An arginine on one strand of the target, a bacterial DUF4258 domain-containing protein, lay where both chains of the starting antibody Fv met the site. Every structure here was computed, and every effect on binding was estimated from those models rather than measured.

Target sequence: MKTTGYFENQVLPKRSYLKRDWCERVRKNPETRAVQENGRISFWGWVPEFAEAGPQFKGRGRYLRVITEPDGETIHNAYPDRDYAKERGNE

Starting Fv: VH: QITLKESGPTLVKPTQTLTLTCTFSGFSLSRNLPEVSWIRQPPGKALEWLASIQSRNIKYNNPSLKSRLTVTKDTSKNQVVLTMTNMDPVDTATYYCARVNPKLSPYFALAVWGQGTLVTVSS VL: DIQMTQSPSSLSTSVGDRVTITCRASQGIYKFLAWYQQKPGKAPKLLIYAASKLYSGVASRFSGSGSGTDFTFTISSLQPEDVATYFCQQTYSNSLTFGQGTKLEIK

Modelled complex:
């Protein structure tokens, strides 16, 4: 699993509930992907483990957005994406 | 063993709007239909990408045609719909829908194709 | 748009020969390149993804190589059933683009 300094030094410390294996799982088997204008790549996937990751998740899973460098391999950022979940039409 | 099938008119008059539907079958569990692309091929010519849809808000049109193209997705019907306005005889082609295989991430490729439907544009 | 320039446009060779087709991207696309085979009257079939990875169920005589802008597709020993048109496609940008195709025939 390749990561940037930003992911290691800012993303993971700020979002201590994130697990590295969640990020890699979503990157390897996403539901959706998109190439951003800056060339970085976004991947989305459902992570049911958020249900037990803290009280702020209210016993529910979340869609995780994982962003890589343009190589599609080096993880740069990750966060639960509520806007993507709304896009699914309150499924 | 997901399959795709294109459906819609095979003959369209110039200036009319073409509506094609791509229907998924043999499948089950799409809370999320995978990314679908529309591609056309004029007889004897190269493949041309038209549009892709990944979600309601993540969709892309070929820039040379973008004002003519609308793509939508209905997960409850397992369908993706392409609308192309102001048809012209040069738009005569076989139209395909195809999907990516997410297991090939991050190097997505169009792994499953419909059989295609020939659309002829003439008076 | 990322333009894909494929060569040659057509090729006629003998069963058992090695076939080489090239594809050039107008900008760097890392390894985001696929190769497809299309037989007359049929939809394209995916052969190679990620420039060099063989898709499931594809014969091992097919191979691909390259990264960045220059890519090569090879059939190590041409078989009669390989008569088809071959297309490269970049999968890097959100606007997908195909090469013009290479028509392969047997002498």
């Amino acid at each position: 699993m390749k990561t940037t300094g930003y992911f290691e030094n800012q993303v993971l410390p700020k979002r201590s509930y994130l697990k590295r294996d969640w990020c890699e799982r979503v990157r390897k088997n996403p539901e959706t992907r998109a190439v951003q204008e800056n060339g970085r790549i976004s991947f989305w996937g459902w992570v049911p483990e958020f249900a037990e990751a803290g009280p702020q998740f209210k016993g529910r899973g979340r869609y995780l957005r994982v962003i890589t460098e343009p190589d599609g391999e080096t993880i740069h950022n990750a966060y639960p994406d509520r806007d993507y979940a709304k896009e699914r039409g309150n499924e | 063993q997901i399959t795709l099938k294109e459906s819609g008119p095979t003959l369209v008059k110039p200036t009319q709007t073409l509506t094609l539907t791509c229907t998924f079958s043999g499948f089950s569990l799409s809370r999320n239909l995978p990314e679908v692309s529309w591609i056309r091929q004029p007889p004897g010519k190269a493949l041309e990408w038209l549009a892709s849809i990944q979600s309601r808000n993540i969709k892309y049109n070929n820039p040379s045609l973008k004002s003519r193209l609308t793509v939508t997705k209905d997960t409850s019907k397992n369908q993706v719909v392409l609308t192309m306005t102001n048809m012209d005889p040069v738009d005569t082609a076989t139209y395909y829908c195809a999907r990516v295989n997410p297991k090939l991430s991050p190097y997505f490729a169009l792994a499953v194709w419909g059989q295609g439907t020939l659309v002829t544009v003439s008076s | 748009d990322i333009q894909m320039t494929q060569s040659p446009s057509s090729l006629s060779t003998s069963v058992g020969d090695r076939v080489t087709i090239t594809c050039r991207a107008s900008q760097g696309i890392y390894k985001f390149l696929a190769w497809y085979q299309q037989k007359p009257g049929k939809a394209p079939k995916l052969l190679i993804y990620a420039a060099s990875k063989l898709y499931s169920g594809v014969a091992s005589r097919f191979s691909g190589s390259g990264s960045g802008t220059d890519f090569t597709f090879t059939i190590s020993s041409l078989q009669p059933e390989d008569v088809a048109t071959y297309f490269c496609q970049q999968t890097y940008s959100n606007s997908l683009t195909f090469g013009q195709g290479t028509k392969l025939e047997i002498k």

Numbering ran sequentially along each chain, with no antibody scheme. That arginine was target Arg33, contacted by heavy-chain Gln54 and Phe108 and light-chain Thr91. Each mutant was built on and compared with the reference, the best design so far, initially the starting Fv.

The first mutant combined heavy-chain Leu33Arg/Pro106Tyr with light-chain Thr91Asp. Leu33 had grazed target Arg88, Pro106 in CDR-H3 had rested on target Phe43 and Gly72, and the Thr91 backbone had hydrogen-bonded to target Arg33. Predicted binding showed a large loss relative to the reference. No reliable pose emerged, and the three mutations could not be separated.

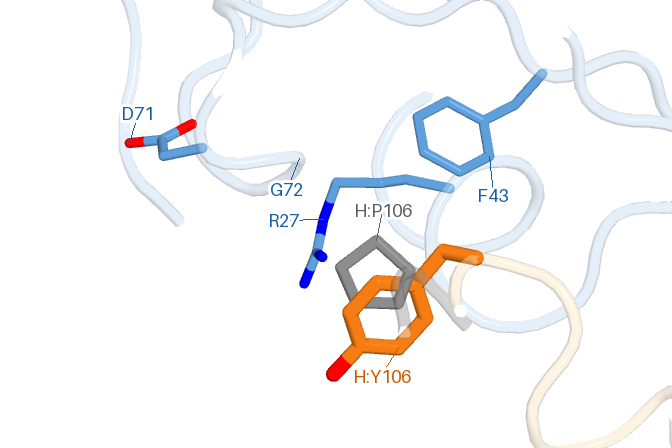
Heavy-chain Pro106Tyr laid onto the earlier pose, with the old side chain gray, the new one orange, and target Arg27, Phe43, Asp71 and Gly72 blue. Dashes in these pictures mark polar contacts in a single prediction; some don't hold up in repeat predictions, and the text doesn't count them.

Light-chain Asn94Met changed a CDR-L3 residue that had lain against target Val35 and hydrogen-bonded to its backbone. Predicted affinity went down sharply. The complex could not be placed with confidence, but methionine lacks asparagine's amide, so loss of that hydrogen bond was a likely cause.

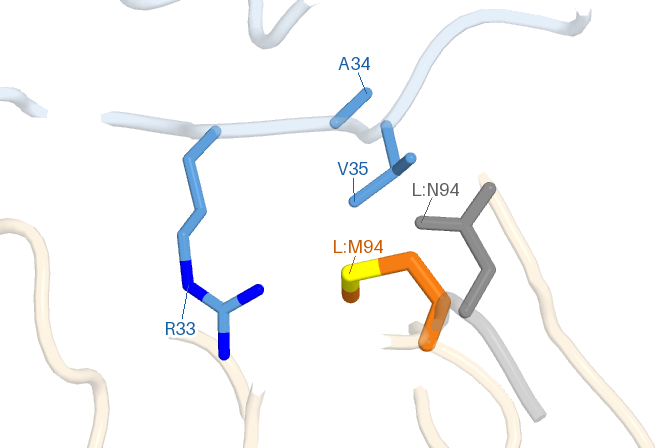
Light-chain Asn94Met beside target Arg33, Ala34 and Val35.

Heavy-chain Leu33Arg/Pro106Tyr replaced the leucine near target Arg88 and the proline on target Phe43 and Gly72, leaving the light chain alone. Bearing this pair, the Fv was predicted to bind far less strongly. Its pose was uncertain, leaving the cause unexplained, but on this background the loss did not require Thr91Asp.

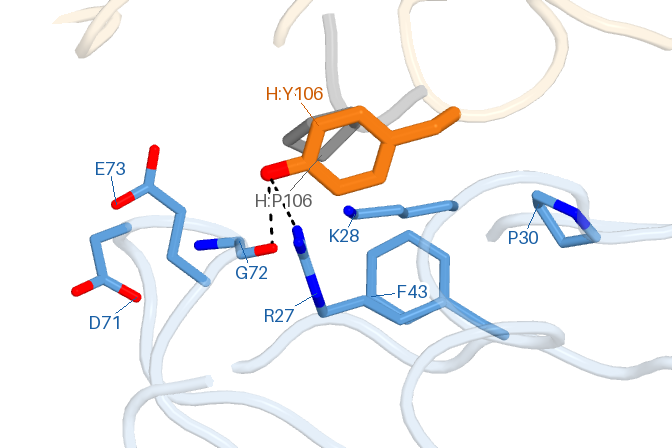
Heavy-chain Pro106Tyr near target Arg27, Phe43 and Gly72.

Heavy-chain Arg31Thr/Tyr60His/Pro106Glu altered the same proline, an arginine whose backbone had bonded to target Arg88, and a tyrosine that had brushed target Ala34. Modelled recognition of the target was much poorer. No dependable contacts could be read. A carboxylate near target Asp71 and Glu73 may have been unfavorable, although it was not tested alone.

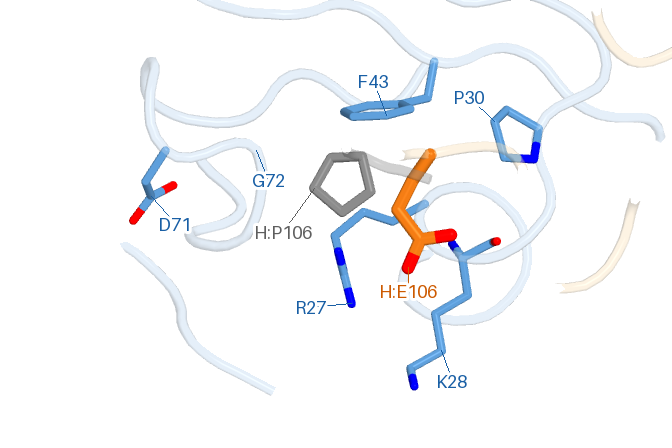
Heavy-chain Pro106Glu near target Arg27, Phe43 and Asp71.

Heavy-chain Arg56His/Pro106Tyr paired the change at the proline with one in CDR-H2, where Arg56 had leaned on target Glu87. The direction of predicted binding was downward. The model settled on no clear arrangement, so neither mutation could be singled out.

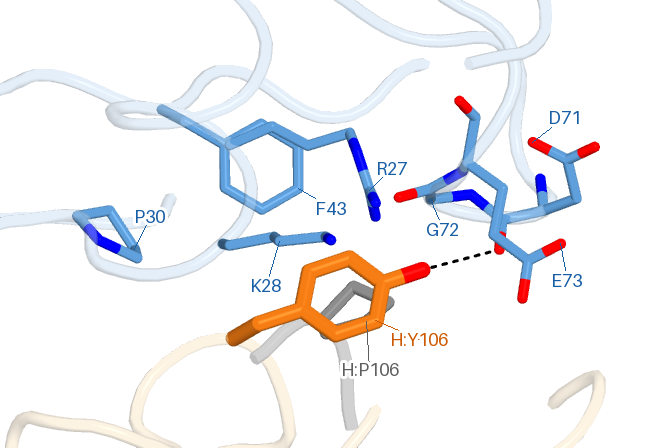
Heavy-chain Pro106Tyr with target Arg27, Pro30, Phe43 and Glu73.

Heavy-chain Lys103Tyr came with light-chain Asn94Leu. The lysine had skimmed target Lys28 and Asn29, while the asparagine had held the backbone of target Val35. The computed affinity trailed that of the reference by a wide margin. The pose was unresolved, but leucine, like methionine, could not supply the amide's hydrogen bond, which suggested a shared cause.

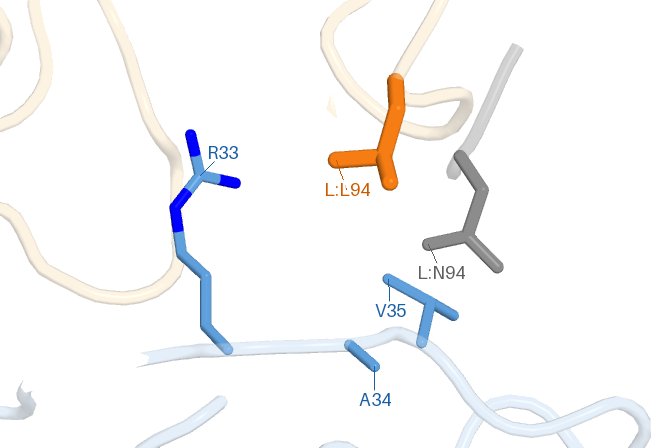
Light-chain Asn94Leu beside target Arg33, Ala34 and Val35.

Light-chain Tyr30Arg/Phe32Arg/Tyr92Asn replaced three aromatic residues. Tyr30 had covered target Pro70, Phe32 had sat on target Ile41 and Asp71, and Tyr92 had lightly met target Arg33, Val35, Gly39 and Pro70. The result for predicted binding was a loss. No trustworthy pose formed; flexible polar side chains probably covered this partly nonpolar patch less well than rings had.

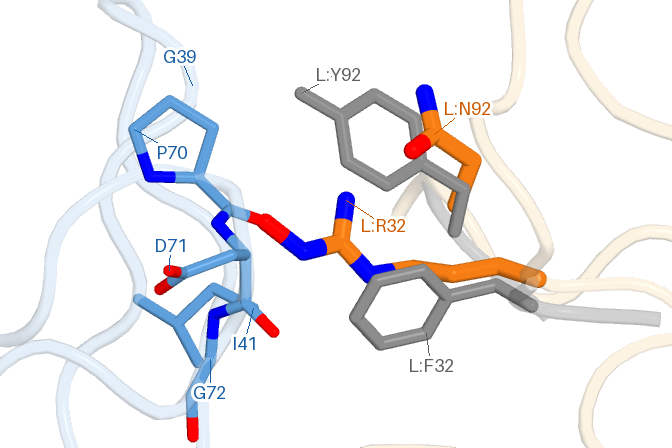
Light-chain Phe32Arg/Tyr92Asn near target Gly39, Ile41, Pro70 and Asp71.

In heavy-chain Arg56His/Ile58Phe/Phe108Asn, the outgoing arginine had touched target Glu87, the isoleucine target Thr32 and Trp44, and the phenylalanine target Pro30 and Arg33. Predicted affinity went up, and this mutant became the reference. Phe58 kept the isoleucine's partners and added target Ala34 and Tyr84. His56 only grazed target Glu87, heavy-chain Ser55 lost its hydrogen bond to that glutamate, and Asn108 retained only target Arg33. The larger ring against an aromatic patch was a plausible source of the gain, though no mutant isolated it.

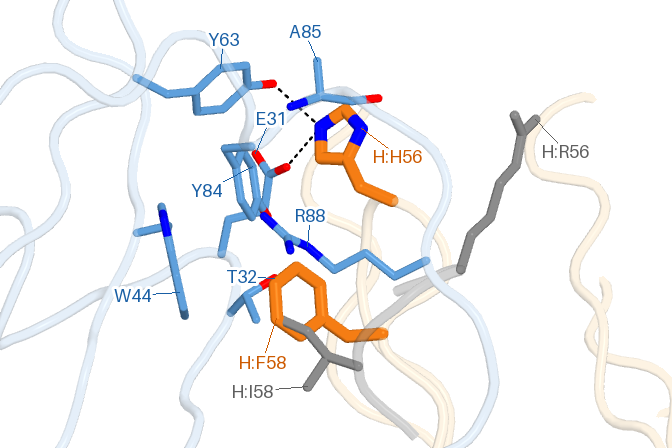
Heavy-chain Arg56His/Ile58Phe with target Thr32, Trp44, Tyr84 and Ala85.

Heavy-chain Arg31Trp/Lys59Gln was joined by light-chain Tyr92Phe. In the new reference, Arg31 lay on target Trp46, Lys59 had no lasting contact, and Tyr92 bonded to target Arg33 through its backbone and to the target Gly39 backbone through its side chain. This Fv was predicted to bind much less strongly. Without a reliable pose, the bulky tryptophan and the missing tyrosine hydroxyl both remained possible causes.

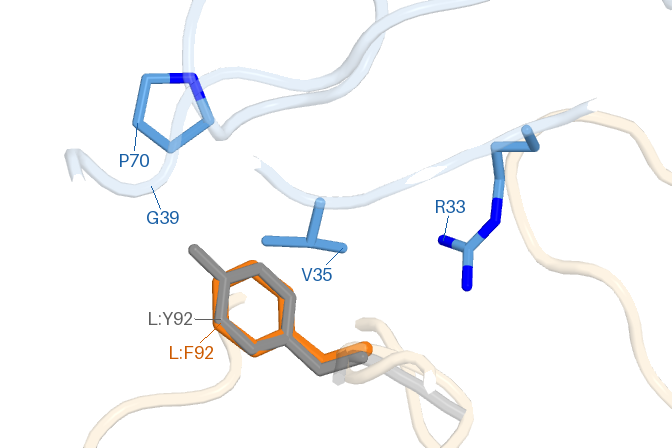
Light-chain Tyr92Phe near target Arg33, Val35, Gly39 and Pro70.

Light-chain Phe32Asn exchanged the CDR-L1 ring on target Ile41 and Asp71 for a small amide. Modelled recognition was far poorer. The Fv had no well-defined placement, and the likely reason was that asparagine offered too little surface to cover the target isoleucine.

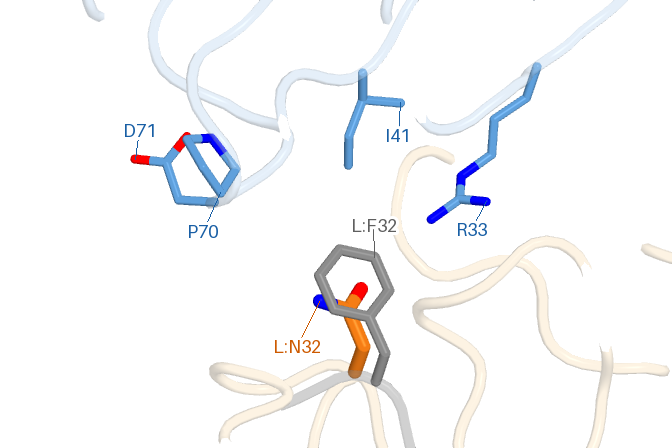
Light-chain Phe32Asn beside target Arg33, Ile41, Pro70 and Asp71.

Heavy-chain Arg31Thr/Tyr60His changed the arginine on target Trp46 and the tyrosine at the edge of target Ala34. Predicted binding moved in no clear direction, and the reference was kept. Neither new residue made a steady contact, which suggested that both old contacts were dispensable here.

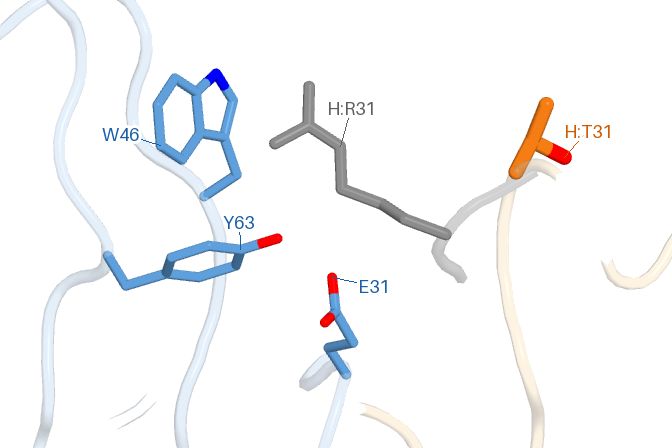
Heavy-chain Arg31Thr near target Glu31, Trp46 and Tyr63.

Heavy-chain Phe58Asp was combined with light-chain Thr91Trp/Asn94Leu. Phe58 had spanned target Thr32, Ala34, Trp44 and Tyr84, while Thr91 and Asn94 had hydrogen-bonded to target Arg33 and Val35, respectively. The expected affinity fell far short of the reference's. No convincing pose was found. A charge facing aromatic residues, added bulk beside the central arginine and the missing amide could each have contributed.

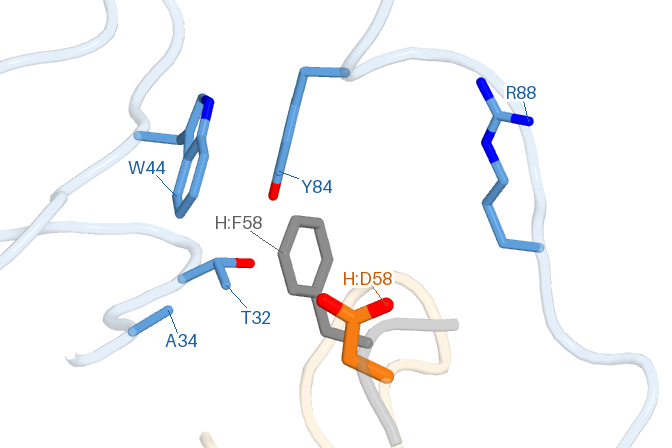
Heavy-chain Phe58Asp with target Thr32, Ala34, Trp44 and Tyr84.

Heavy-chain Asn61Asp accompanied light-chain Tyr92Gly. Asn61 had made no steady contact, whereas Tyr92 had bonded to target Arg33 and Gly39. The prediction for binding was a large loss against the reference. The geometry was uncertain, but glycine would remove the side chain and could loosen a backbone that bonded to the target, making it the likelier cause.

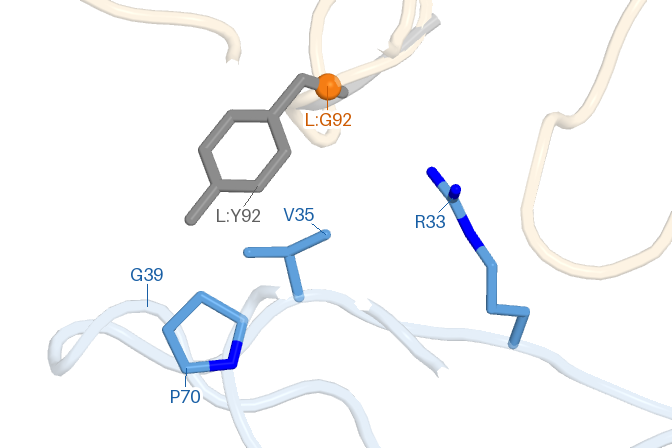
Light-chain Tyr92Gly laid onto the earlier pose, with target Arg33, Val35, Gly39 and Pro70.

Heavy-chain Gln54Ser went in with light-chain Phe32His/Tyr92Leu. Gln54 had touched target Thr32 and bonded to the target Arg33 backbone, Phe32 had covered target Ile41 and Asp71, and Tyr92 had engaged target Arg33 and Gly39. Predicted affinity stayed about the same, and the mutations were not carried forward. Ser54 and His32 made only glancing contacts, while Leu92 kept the backbone bond to target Arg33. Heavy-chain Asn57 left target Glu87, but heavy-chain Ser55 gained hydrogen bonds to target Thr32 and the Glu31 backbone, perhaps in compensation. Histidine's ring and leucine's bulk may have preserved shape that asparagine and glycine had not.

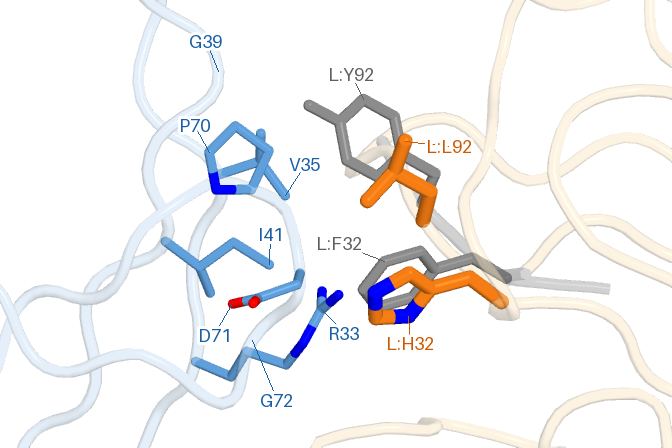
Light-chain Phe32His/Tyr92Leu near target Arg33, Gly39, Ile41 and Pro70.

Heavy-chain Arg31Thr/Pro106Glu/Asn108Tyr altered the arginine on target Trp46, the proline on target Phe43 and Gly72, and the asparagine on target Arg33. With these mutations, the Fv was predicted to bind less strongly. Thr31 made no stable contact and Tyr108 stayed on target Arg33. Glu106 kept the position's backbone bond to that arginine, formed a salt bridge with target Arg27 and touched target Lys28, but left target Phe43 and Gly72. CDR-H3 gained bonds to target Asn29 and Pro30 while losing those to target Glu73 and the Arg27 backbone, and light-chain Asn94 no longer lay against target Val35. The salt bridge apparently did not repay the lost packing.

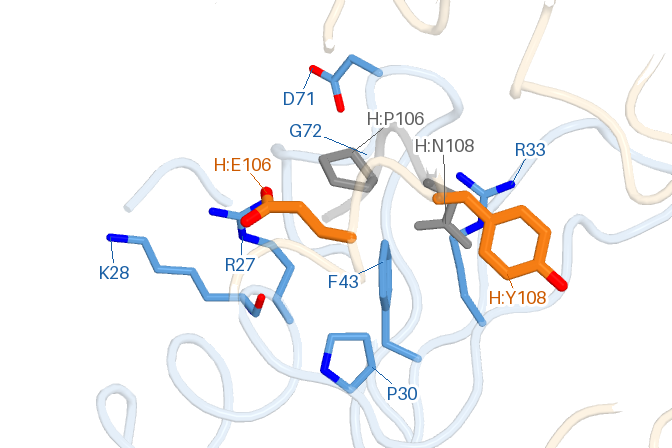
Heavy-chain Pro106Glu/Asn108Tyr with target Arg27, Lys28, Arg33 and Phe43.

Heavy-chain Asn108Tyr alone changed the residue resting on target Arg33. Modelled recognition was intact but no better, so the reference stood. Tyrosine made the same contact. Since Arg31Thr had also been tolerated on this reference, Pro106Glu was the probable source of the preceding loss.

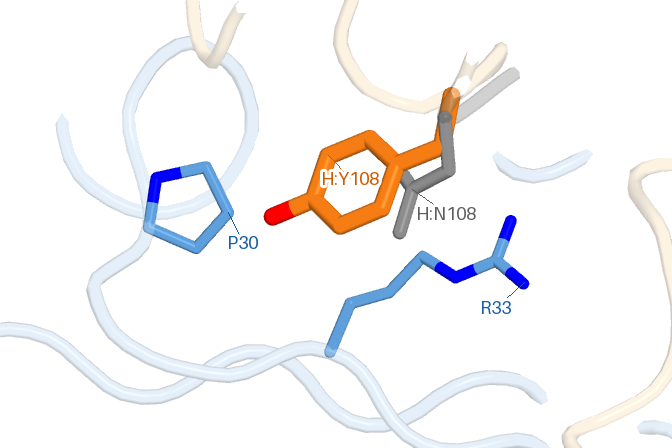
Heavy-chain Asn108Tyr beside target Pro30 and Arg33.

Heavy-chain Leu33Arg/Pro106Tyr was made on the current reference, where Leu33 had no steady partner and Pro106 met target Phe43, Gly72 and Arg33. The direction of predicted binding was upward, and the pair entered the reference. Heavy-chain Arg33 bonded to the backbone of target Pro30 and lay against target Glu31, a suitable neighbor for a positive charge. Tyr106 kept the proline's contacts, added packing and a hydrogen bond with target Arg27, and bonded to the target Gly72 backbone. Unlike glutamate, it gained polar contacts while still covering target Phe43, though the credit could not be divided between the mutations. The same pair had fared far worse on the starting Fv, so its benefit seemed to depend on Arg56His/Ile58Phe/Phe108Asn.

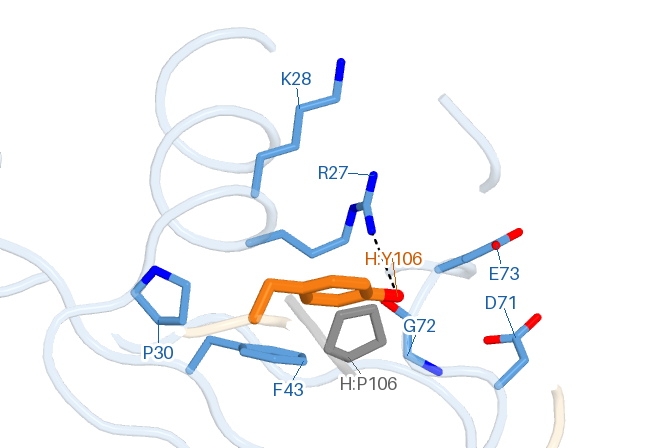
Heavy-chain Pro106Tyr among target Arg27, Phe43, Gly72 and Glu73.

Heavy-chain Lys103Asp reversed the charge of a CDR-H3 residue that had only brushed target Asn29. The predicted affinity exceeded that of the reference, and the mutation was kept. Asp103 made the same faint contact, so contacts did not explain the gain. Relief of repulsion from target Arg27 and Lys28 was one possibility.

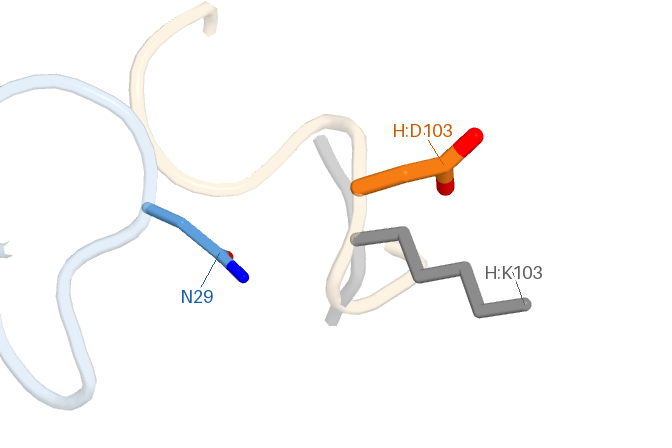
Heavy-chain Lys103Asp beside target Asn29.

That mutant was the best overall, with a confidently modelled interface and predicted binding far better than at the start. It carried heavy-chain Leu33Arg/Arg56His/Ile58Phe/Lys103Asp/Pro106Tyr/Phe108Asn and an unchanged light chain.

Final Fv: VH: QITLKESGPTLVKPTQTLTLTCTFSGFSLSRNRPEVSWIRQPPGKALEWLASIQSHNFKYNNPSLKSRLTVTKDTSKNQVVLTMTNMDPVDTATYYCARVNPDLSYYNALAVWGQGTLVTVSS VL: DIQMTQSPSSLSTSVGDRVTITCRASQGIYKFLAWYQQKPGKAPKLLIYAASKLYSGVASRFSGSGSGTDFTFTISSLQPEDVATYFCQQTYSNSLTFGQGTKLEIK

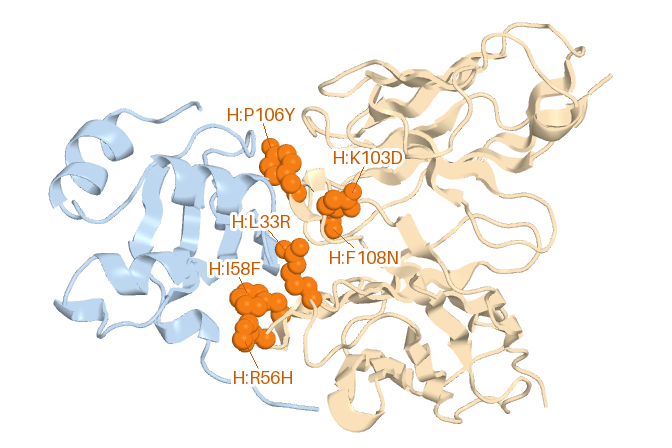
The whole final complex, with the target pale blue, the binder pale orange and side chains that differ from the start as orange spheres.

The predictions favored a binder that surrounded target Arg33, with backbone hydrogen bonds from heavy-chain 106 and light-chain 91 and 92, and packing from heavy-chain 108, where asparagine or tyrosine served. On either side they favored aromatic residues: heavy-chain Phe58 against target Thr32, Trp44 and Tyr84, and heavy-chain Tyr106 against target Arg27, Phe43 and Gly72. That tyrosine, paired with heavy-chain Arg33 at target Asn29, Pro30 and Glu31, helped only once the mutations at heavy-chain 56, 58 and 108 were present. Aspartate was preferred to lysine at heavy-chain 103.

In the light chain, the models favored Asn94 for its bond to the target Val35 backbone, a ring at 32 and a substantial side chain at 92. They disfavored nonpolar replacements at light-chain 94 and asparagine at light-chain 32. On the evidence of combined mutations only, they also argued against glycine at light-chain 92 and acidic residues at heavy-chain 58 or 106.